A tyrosine partway along a helix marks the middle of the binding site on the target, an RsbT co-antagonist protein RsbRD N-terminal domain-containing protein from Chlorobiaceae. The binder is a 67-residue minibinder with two helices. All structures and effects described here are computed predictions, not measurements.

Target sequence: MNREIVQLIREKRQIVLDQWKGYVLSLFPSAMKSATPIAQAIEHGLGDVLDSFETTPEKRTAALSGVIRILAVQSFSPSKSMSVFFALRSILREIGGSGKRQIKQKHWDEFQTSMEQLTLEAFDSYMVHREKIYQLKVDESLRQSFMTRRGTRA

Starting binder: MTKIEKLIKLGDQFHEAEERTVQQVKEARENLSEEEAERRSKELEKEWPETKKDLRRQMAEVLAEPN

The predicted pose of the binder on its target:
Amino acid sequence: MNREIVQLIREKRQIVLDQWKGYVLSLFPSAMKSATPIAQAIEHGLGDVLDSFETTPEKRTAALSGVIRILAVQSFSPSKSMSVFFALRSILREIGGSGKRQIKQKHWDEFQTSMEQLTLEAFDSYMVHREKIYQLKVDESLRQSFMTRRGTRA
Amino acid sequence: MTKIEKLIKLGDQFHEAEERTVQQVKEARENLSEEEAERRSKELEKEWPETKKDLRRQMAEVLAEPN
């Protein structure tokens, strides 16, 4: 990850996290409130992703998987889910552009390349989680049919 | 169109096919006799692995493309 962008994230971590969380919560049909358990889990996961840019690939993968699992369970489409990672670049450009720090375009280009790699990792994780969710939905349908067949007490 | 954009489009197709299959299983269980619904559900579950295999192959081809 580009050192200049990582430094921007470190210096502005809470502002970045608040804006990034706000974007993700806005993707819910009725806009998710920040005090809900889901919103708190999203905030934690997004924070872990921000902190992971200075860590090992394994810790980054784990942080991505945590966020992506939440999005997949909420049945967000791949497009909607991946937009979360596209939004981070836009958020950072706005925050970095309003500060005293001037970040040259070459650093934004390097960050864009890194974010494309990150988004590919997120996509792989999303597809894994969606396959598991599909199996659970099919299994649940079979269970309901079996219960109806036996003339359940409901 | 970039690699990631192509992958996301394939992913959206995958997602739509998953949702359609789940709905068709549910409708079969609600609308058919017990025996017919089980037969239909097995057909749908056989078709889905082939669709999934094809989409995964297309995703692998996109990943293999030059930048």
């Amino acid at each position: 990850m580009n050192r200049e962008i990582v430094q921007l994230i470190r210096e502005k971590r809470q502002i970045v996290l608040d804006q990034w969380k706000g974007y993700v919560l806005s993707l819910f049909p009725s806009a998710m409130k920040s005090a809900t358990p889901i919103a708190q889990a999203i905030e934690h996961g997004l924070g872990d992703v921000l902190d992971s840019f200075e860590t090992t690939p394994e810790k980054r993968t784990a942080a991505l998987s945590g966020v992506i699992r939440i999005l997949a369970v909420q049945s967000f489409s791949p497009s909607k889910s991946m937009s979360v990672f596209f939004a981070l670049r836009s958020i950072l450009r706005e925050i970095g552009g309003s500060g005293k720090r001037q970040i040259k375009q070459k650093h934004w280009d390097e960050f864009q390349t890194s974010m494309e790699q990150l988004t590919l990792e997120a996509f792989d994780s999303y597809m894994v989680h969606r396959e598991k969710i599909y199996q659970l939905k099919v299994d649940e349908s079979l269970r309901q049919s079996f219960m109806t067949r036996r003339g359940t007490r409901a | 169109m970039t690699k990631i954009e192509k992958l996301i489009k394939l992913g959206d197709q995958f997602h739509e096919a998953e949702e359609r299959t789940v709905q068709q299983v549910k409708e079969a269980r609600e609308n058919l006799s017990e025996e017919e619904a089980e037969r239909r559900s097995k057909e749908l579950e056989k078709e889905w692995p082939e669709t999934k295999k094809d989409l995964r192959r297309q995703m692998a081809e996109v990943l293999a493309e030059p930048n």

That tyrosine, Tyr134, initially meets binder Glu18, Thr21, Val22 and Trp48. Residues numbered 75 and above always belong to the target, and lower numbers here belong to the binder. Each design is built on and compared with the parent sequence, meaning the best design so far.

D12Y replaces a first-helix aspartate that hydrogen bonds to the backbone and side chain of target Ser79. Should it be made, recognition of the target is predicted to deteriorate sharply. No reliable bound structure emerges, probably because tyrosine is too large to reproduce those close polar contacts.

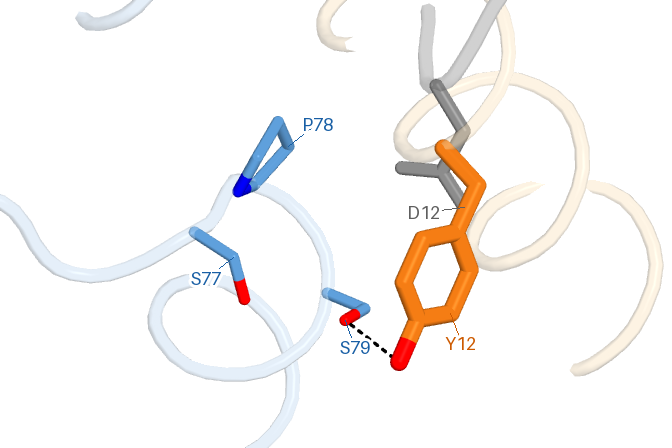
D12Y near target Ser77, Pro78 and Ser79, with the old side chain gray, the new one orange and target residues blue. These views use one predicted model apiece and draw its polar contacts as dashes; some don't hold up in repeat predictions, and the text doesn't count them.

G11S + H15D + R56M alters Gly11, which grazes target Pro78, Phe123 and Met127; His15, which rests on Ser77 and Pro78; and Arg56, which forms a salt bridge with Glu131. The variant is one to drop, with far worse predicted binding. Its placement is uncertain, and crowding at position 11, the new acid or the lost salt bridge could each contribute.

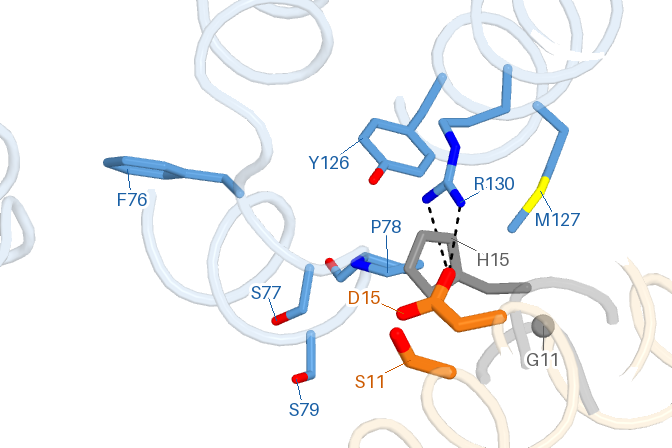
H15D and G11S beside target residues including Ser77, Pro78 and Met127.

I4S + L7F + G11Y changes Gly11 again, along with Ile4, which lies against target Thr119 and Leu120, and Leu7, which contacts Phe123. With these substitutions, the binder is expected to bind much less tightly. It has no dependable docking position. Two added rings may overfill this hydrophobic patch, while serine offers it little nonpolar surface.

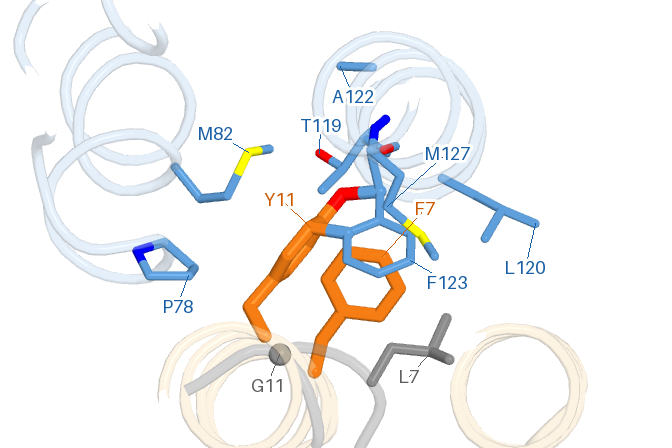
G11Y and L7F among target residues including Pro78, Met82 and Phe123.

I4L + E18L + E38D involves Ile4 on target Thr119 and Leu120, Glu18 on Tyr134, and second-helix Glu38, which just reaches Arg149. The variant is predicted to lose affinity. The complex is too uncertain to show which substitution is responsible.

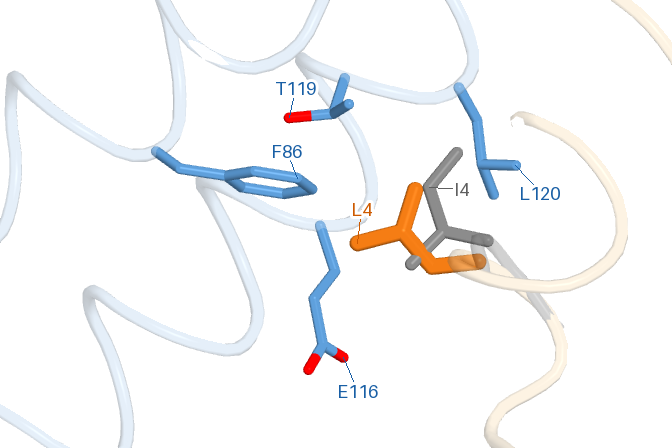
I4L laid onto the parent's pose, near target Phe86, Glu116, Thr119 and Leu120.

L7M + H15E + E45D replaces the residues touching target Phe123, the Ser77 and Pro78 pair, and Val138, respectively. Should these be made, recognition is expected to deteriorate. No trustworthy contacts are available. Both designs with an acid at position 15 fare poorly, suggesting that negative charge is unwelcome there, though neither isolates it.

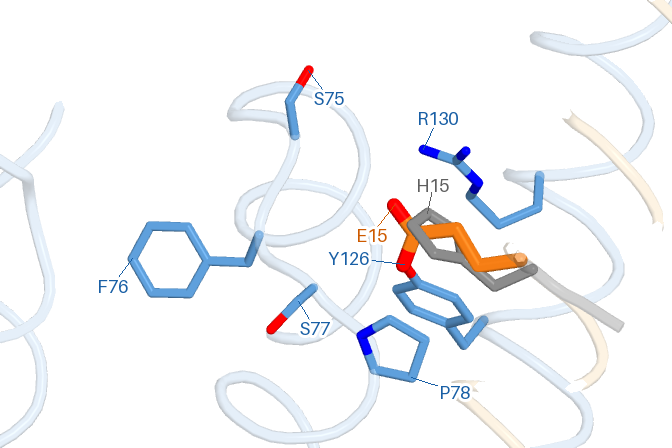
H15E beside target Ser75 through Pro78, Tyr126 and Arg130.

V25M lengthens a first-helix residue that only brushes target Ser141. The variant is a keeper, predicted to bind better, and becomes the parent sequence. Met25 packs against Val138 and Ser141, so its flexible chain probably fills space that valine cannot reach. Elsewhere, binder Arg29 gains a hydrogen bond to the Ser141 backbone, and Glu18 now sits near the like charge of target Glu131.

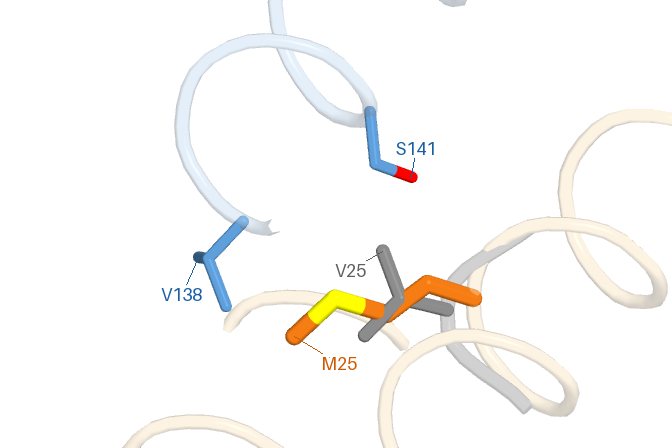
V25M with target Val138 and Ser141.

G11L + E34W + N67H changes Gly11, lightly touching target Pro78 and Phe123; Glu34, packed and salt-bridged with Arg149; and terminal Asn67, which has no regular partner. With all three, the binder is expected to bind far less tightly. No convincing complex forms. Every design that enlarges Gly11 suffers, hinting at limited room, although the loss of Glu34's charge pairing could also matter here.

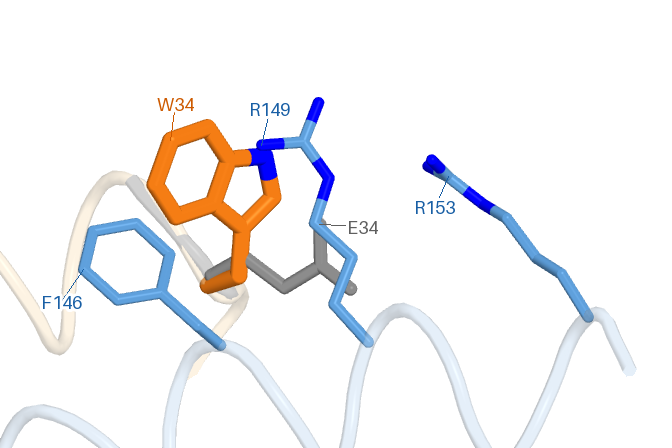
E34W laid onto the parent's pose, near target Phe146, Arg149 and Arg153.

D12S shortens the aspartate that lies against target Pro78 and Ser79 and hydrogen bonds to the latter. The variant is predicted to lose a great deal of affinity, and its binding geometry is unresolved. Since a small replacement fails as well as a large one, the carboxylate's reach and hydrogen bonding probably matter more than size alone.

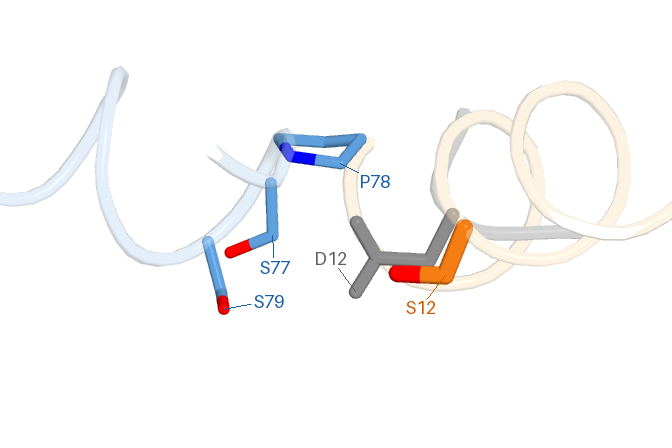
D12S with target Ser77, Pro78 and Ser79.

E19K reverses the charge of Glu19, which pairs with target Arg130 and Lys137 in the starting design but has no stable contact in the parent sequence. Should it be made, predicted recognition continues essentially unaltered. Lys19 also finds no partner, which may explain the tolerance. Binder Glu34 picks up Thr148 while Arg29 loses its bond to the Ser141 backbone, and the substitution is not retained.

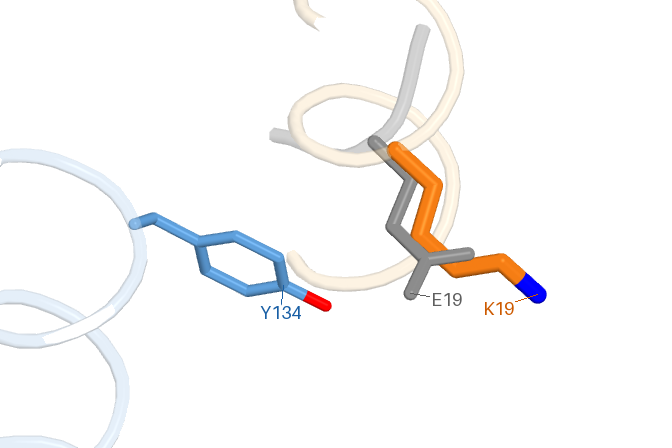
E19K with target Tyr134.

H15Q replaces the ring resting on target Ser77 and Pro78 with a neutral amide. The variant shows no real gain or loss in modelled binding and is set aside. Gln15 keeps the Pro78 contact and hydrogen bonds to Tyr126, Arg130 and the Phe76 backbone, while binder Arg29 again loses its backbone bond. The new hydrogen bonds may merely repay the cost of displacing water.

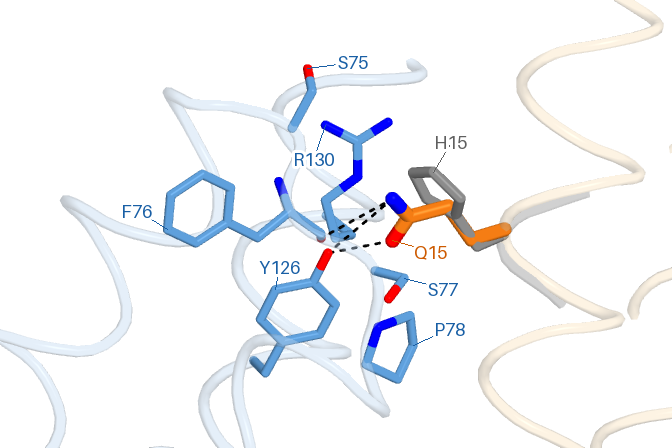
H15Q beside target Ser75 through Pro78, Tyr126 and Arg130.

R29H shortens an arginine that hydrogen bonds to target Ser141 and lies along Gln144 and Ser145. With R29H, the binder is expected to bind about as tightly, so the parent sequence stands. Histidine still bonds to Ser141 and touches Ser145, which appears sufficient for this uncharged polar patch.

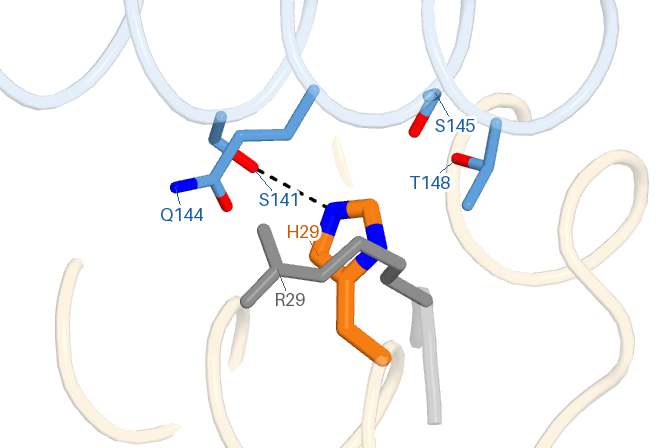
R29H with target Ser141, Gln144, Ser145 and Thr148.

E18T swaps out the glutamate lying on target Tyr134, close to Glu131. The variant is predicted to gain substantial affinity and becomes the parent sequence. Thr18 contacts Tyr134 and Lys137, binder Phe14 now reaches Glu131 and Tyr134, and His15 hydrogen bonds to Tyr134. Some packing is lost, from Val22 on Tyr134 and from Met25 and Glu45 on Val138. Relief of repulsion between the two acids is the likely benefit.

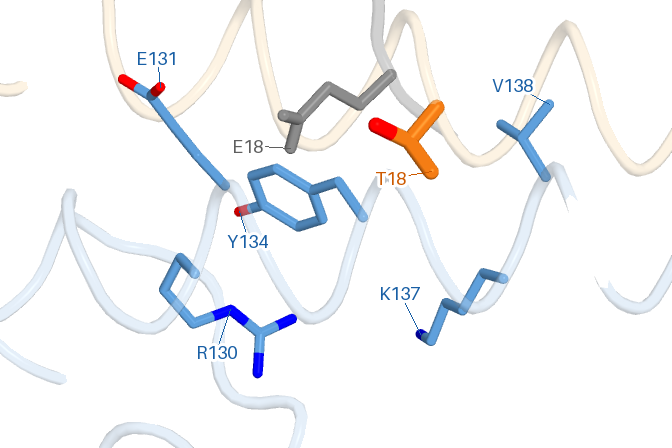
E18T among target Arg130, Glu131, Tyr134, Lys137 and Val138.

F14M + E45A + L63K changes Phe14, against target Met127, Glu131 and Tyr134; Glu45, now against Leu142; and Leu63, which makes no lasting contact. Should these be made, recognition is predicted to improve, and all three enter the parent sequence. Met14 keeps Glu131 and Tyr134, Ala45 keeps Leu142, and Lys63 forms a salt bridge with Asp124. Binder Lys3 and Arg56 add packing on Leu120 and Glu131, respectively. The new charge pair is a plausible contributor, but it is not tested alone.

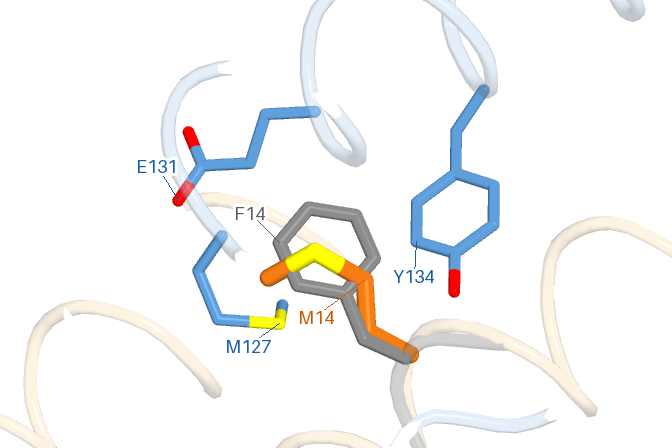
F14M with target Met127, Glu131 and Tyr134.

H15Y enlarges the ring that touches target Ser77 and Pro78 and now hydrogen bonds to Tyr134. The variant brings neither gain nor loss in predicted binding and is not carried forward. Tyr15 extends the packing to Phe76 but lacks the hydrogen bond, perhaps an even trade. Binder Glu19 also pairs with Lys137.

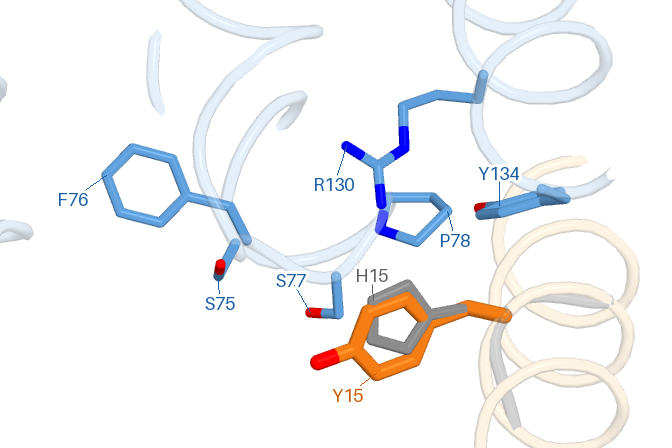
H15Y beside target Ser75 through Pro78, Arg130 and Tyr134.

E34Q neutralizes a second-helix residue lying against target Thr148 and Arg149. With E34Q, the binder is expected to bind about as tightly, and the parent sequence is kept. Gln34 stays on Arg149 and bonds to the Ser145 backbone. Binder Arg29 and Glu19 gain polar contacts with Ser145 and Lys137, possibly offsetting the loss of Glu38's salt bridge to Arg149.

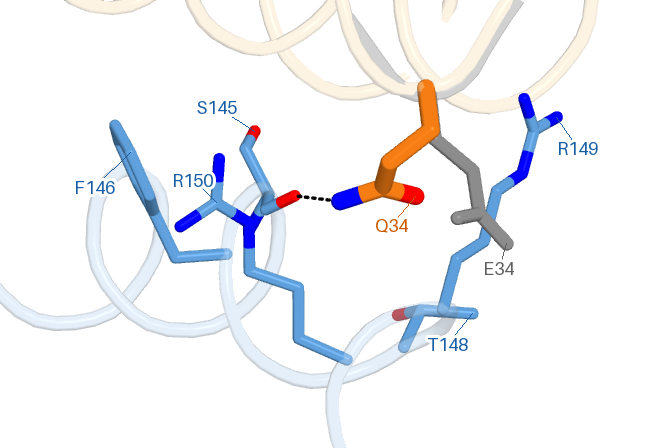
E34Q near target residues including Ser145, Thr148 and Arg149.

T18F + K42I + R56Q replaces Thr18 on target Tyr134, Lys42 on Phe146, and Arg56, salt-bridged to Glu131. The variant is predicted to keep roughly the affinity of the parent sequence and is not adopted. Phe18 covers Tyr134, Lys137 and Val138, Ile42 stays on Phe146, and Gln56 hydrogen bonds to Glu131, while binder Val22 leaves Lys137. Position 18 thus seems to accept uncharged side chains of quite different sizes, although opposing effects could be cancelling.

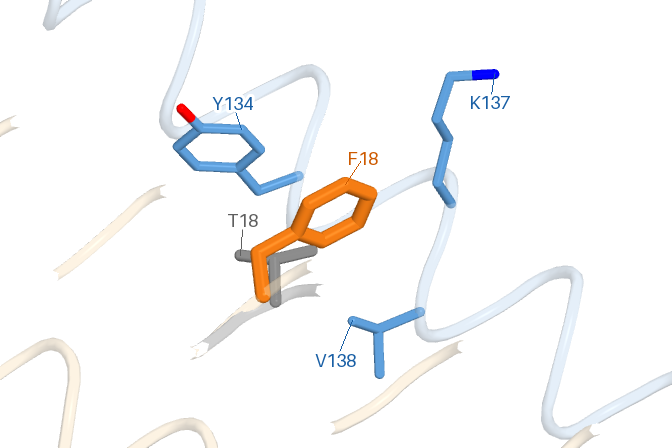
T18F with target Tyr134, Lys137 and Val138.

I4Q + M14V + H15V alters Ile4, on target Thr119, Leu120 and Phe123; Met14, on Glu131 and Tyr134; and His15, on Ser77, Pro78 and Tyr134. Should these be made, recognition is expected to deteriorate greatly. Gln4 touches Glu116 and Thr119, Val14 reaches only Met127, and Val15 retains Pro78 and Tyr134 without the hydrogen bond. Binder Lys52 gains a salt bridge to Glu131, but poorer cover of Leu120, Phe123 and Tyr134 probably outweighs it.

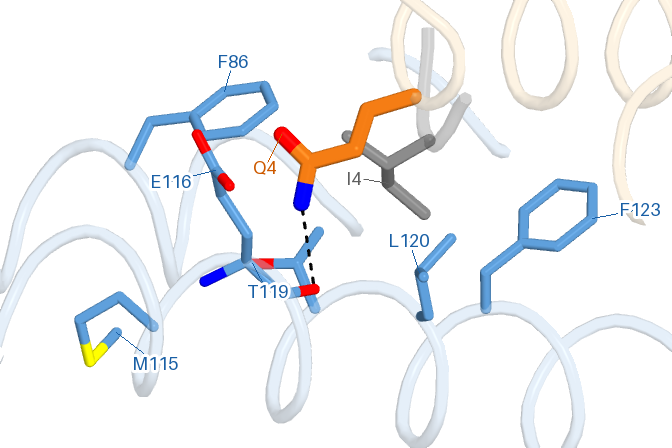
I4Q among target residues including Glu116, Thr119, Leu120 and Phe123.

The best design overall carries F14M + E18T + V25M + E45A + L63K. Its interface is confidently modelled, and it is predicted to bind far better than the starting binder.

Best sequence: MTKIEKLIKLGDQMHEATERTVQQMKEARENLSEEEAERRSKELAKEWPETKKDLRRQMAEVKAEPN

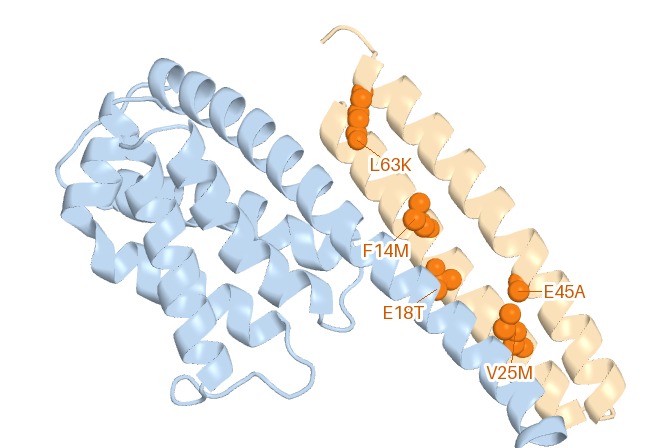
The whole final complex, with the target pale blue, the binder pale orange and side chains that differ from the start as orange spheres.

The predictions favor a binder whose first helix lays Ile4, Leu7 and Ile8 across the hydrophobic patch around target Phe123, keeps glycine at 11, and presents Asp12 to Ser79. Around target Tyr134, they favor methionine at 14, an uncharged residue such as threonine at 18, and a hydrogen-bonding side chain at 15, where histidine, glutamine and tyrosine all serve. Position 25 benefits from methionine's nonpolar reach toward target Ser141, while positions 19, 29 and 34 tolerate the polar alternatives tried. On the second helix, Trp48 and Met59 supply packing but are never varied, and Arg56 and Lys63 complement target Glu131 and Asp124.

The clearest things to avoid are replacing Asp12 and leaving an acid at 18, near target Glu131. Designs with a side chain at 11, an acid at 15 or a replacement for Ile4 are also predicted to bind worse, though that evidence comes only from combined substitutions.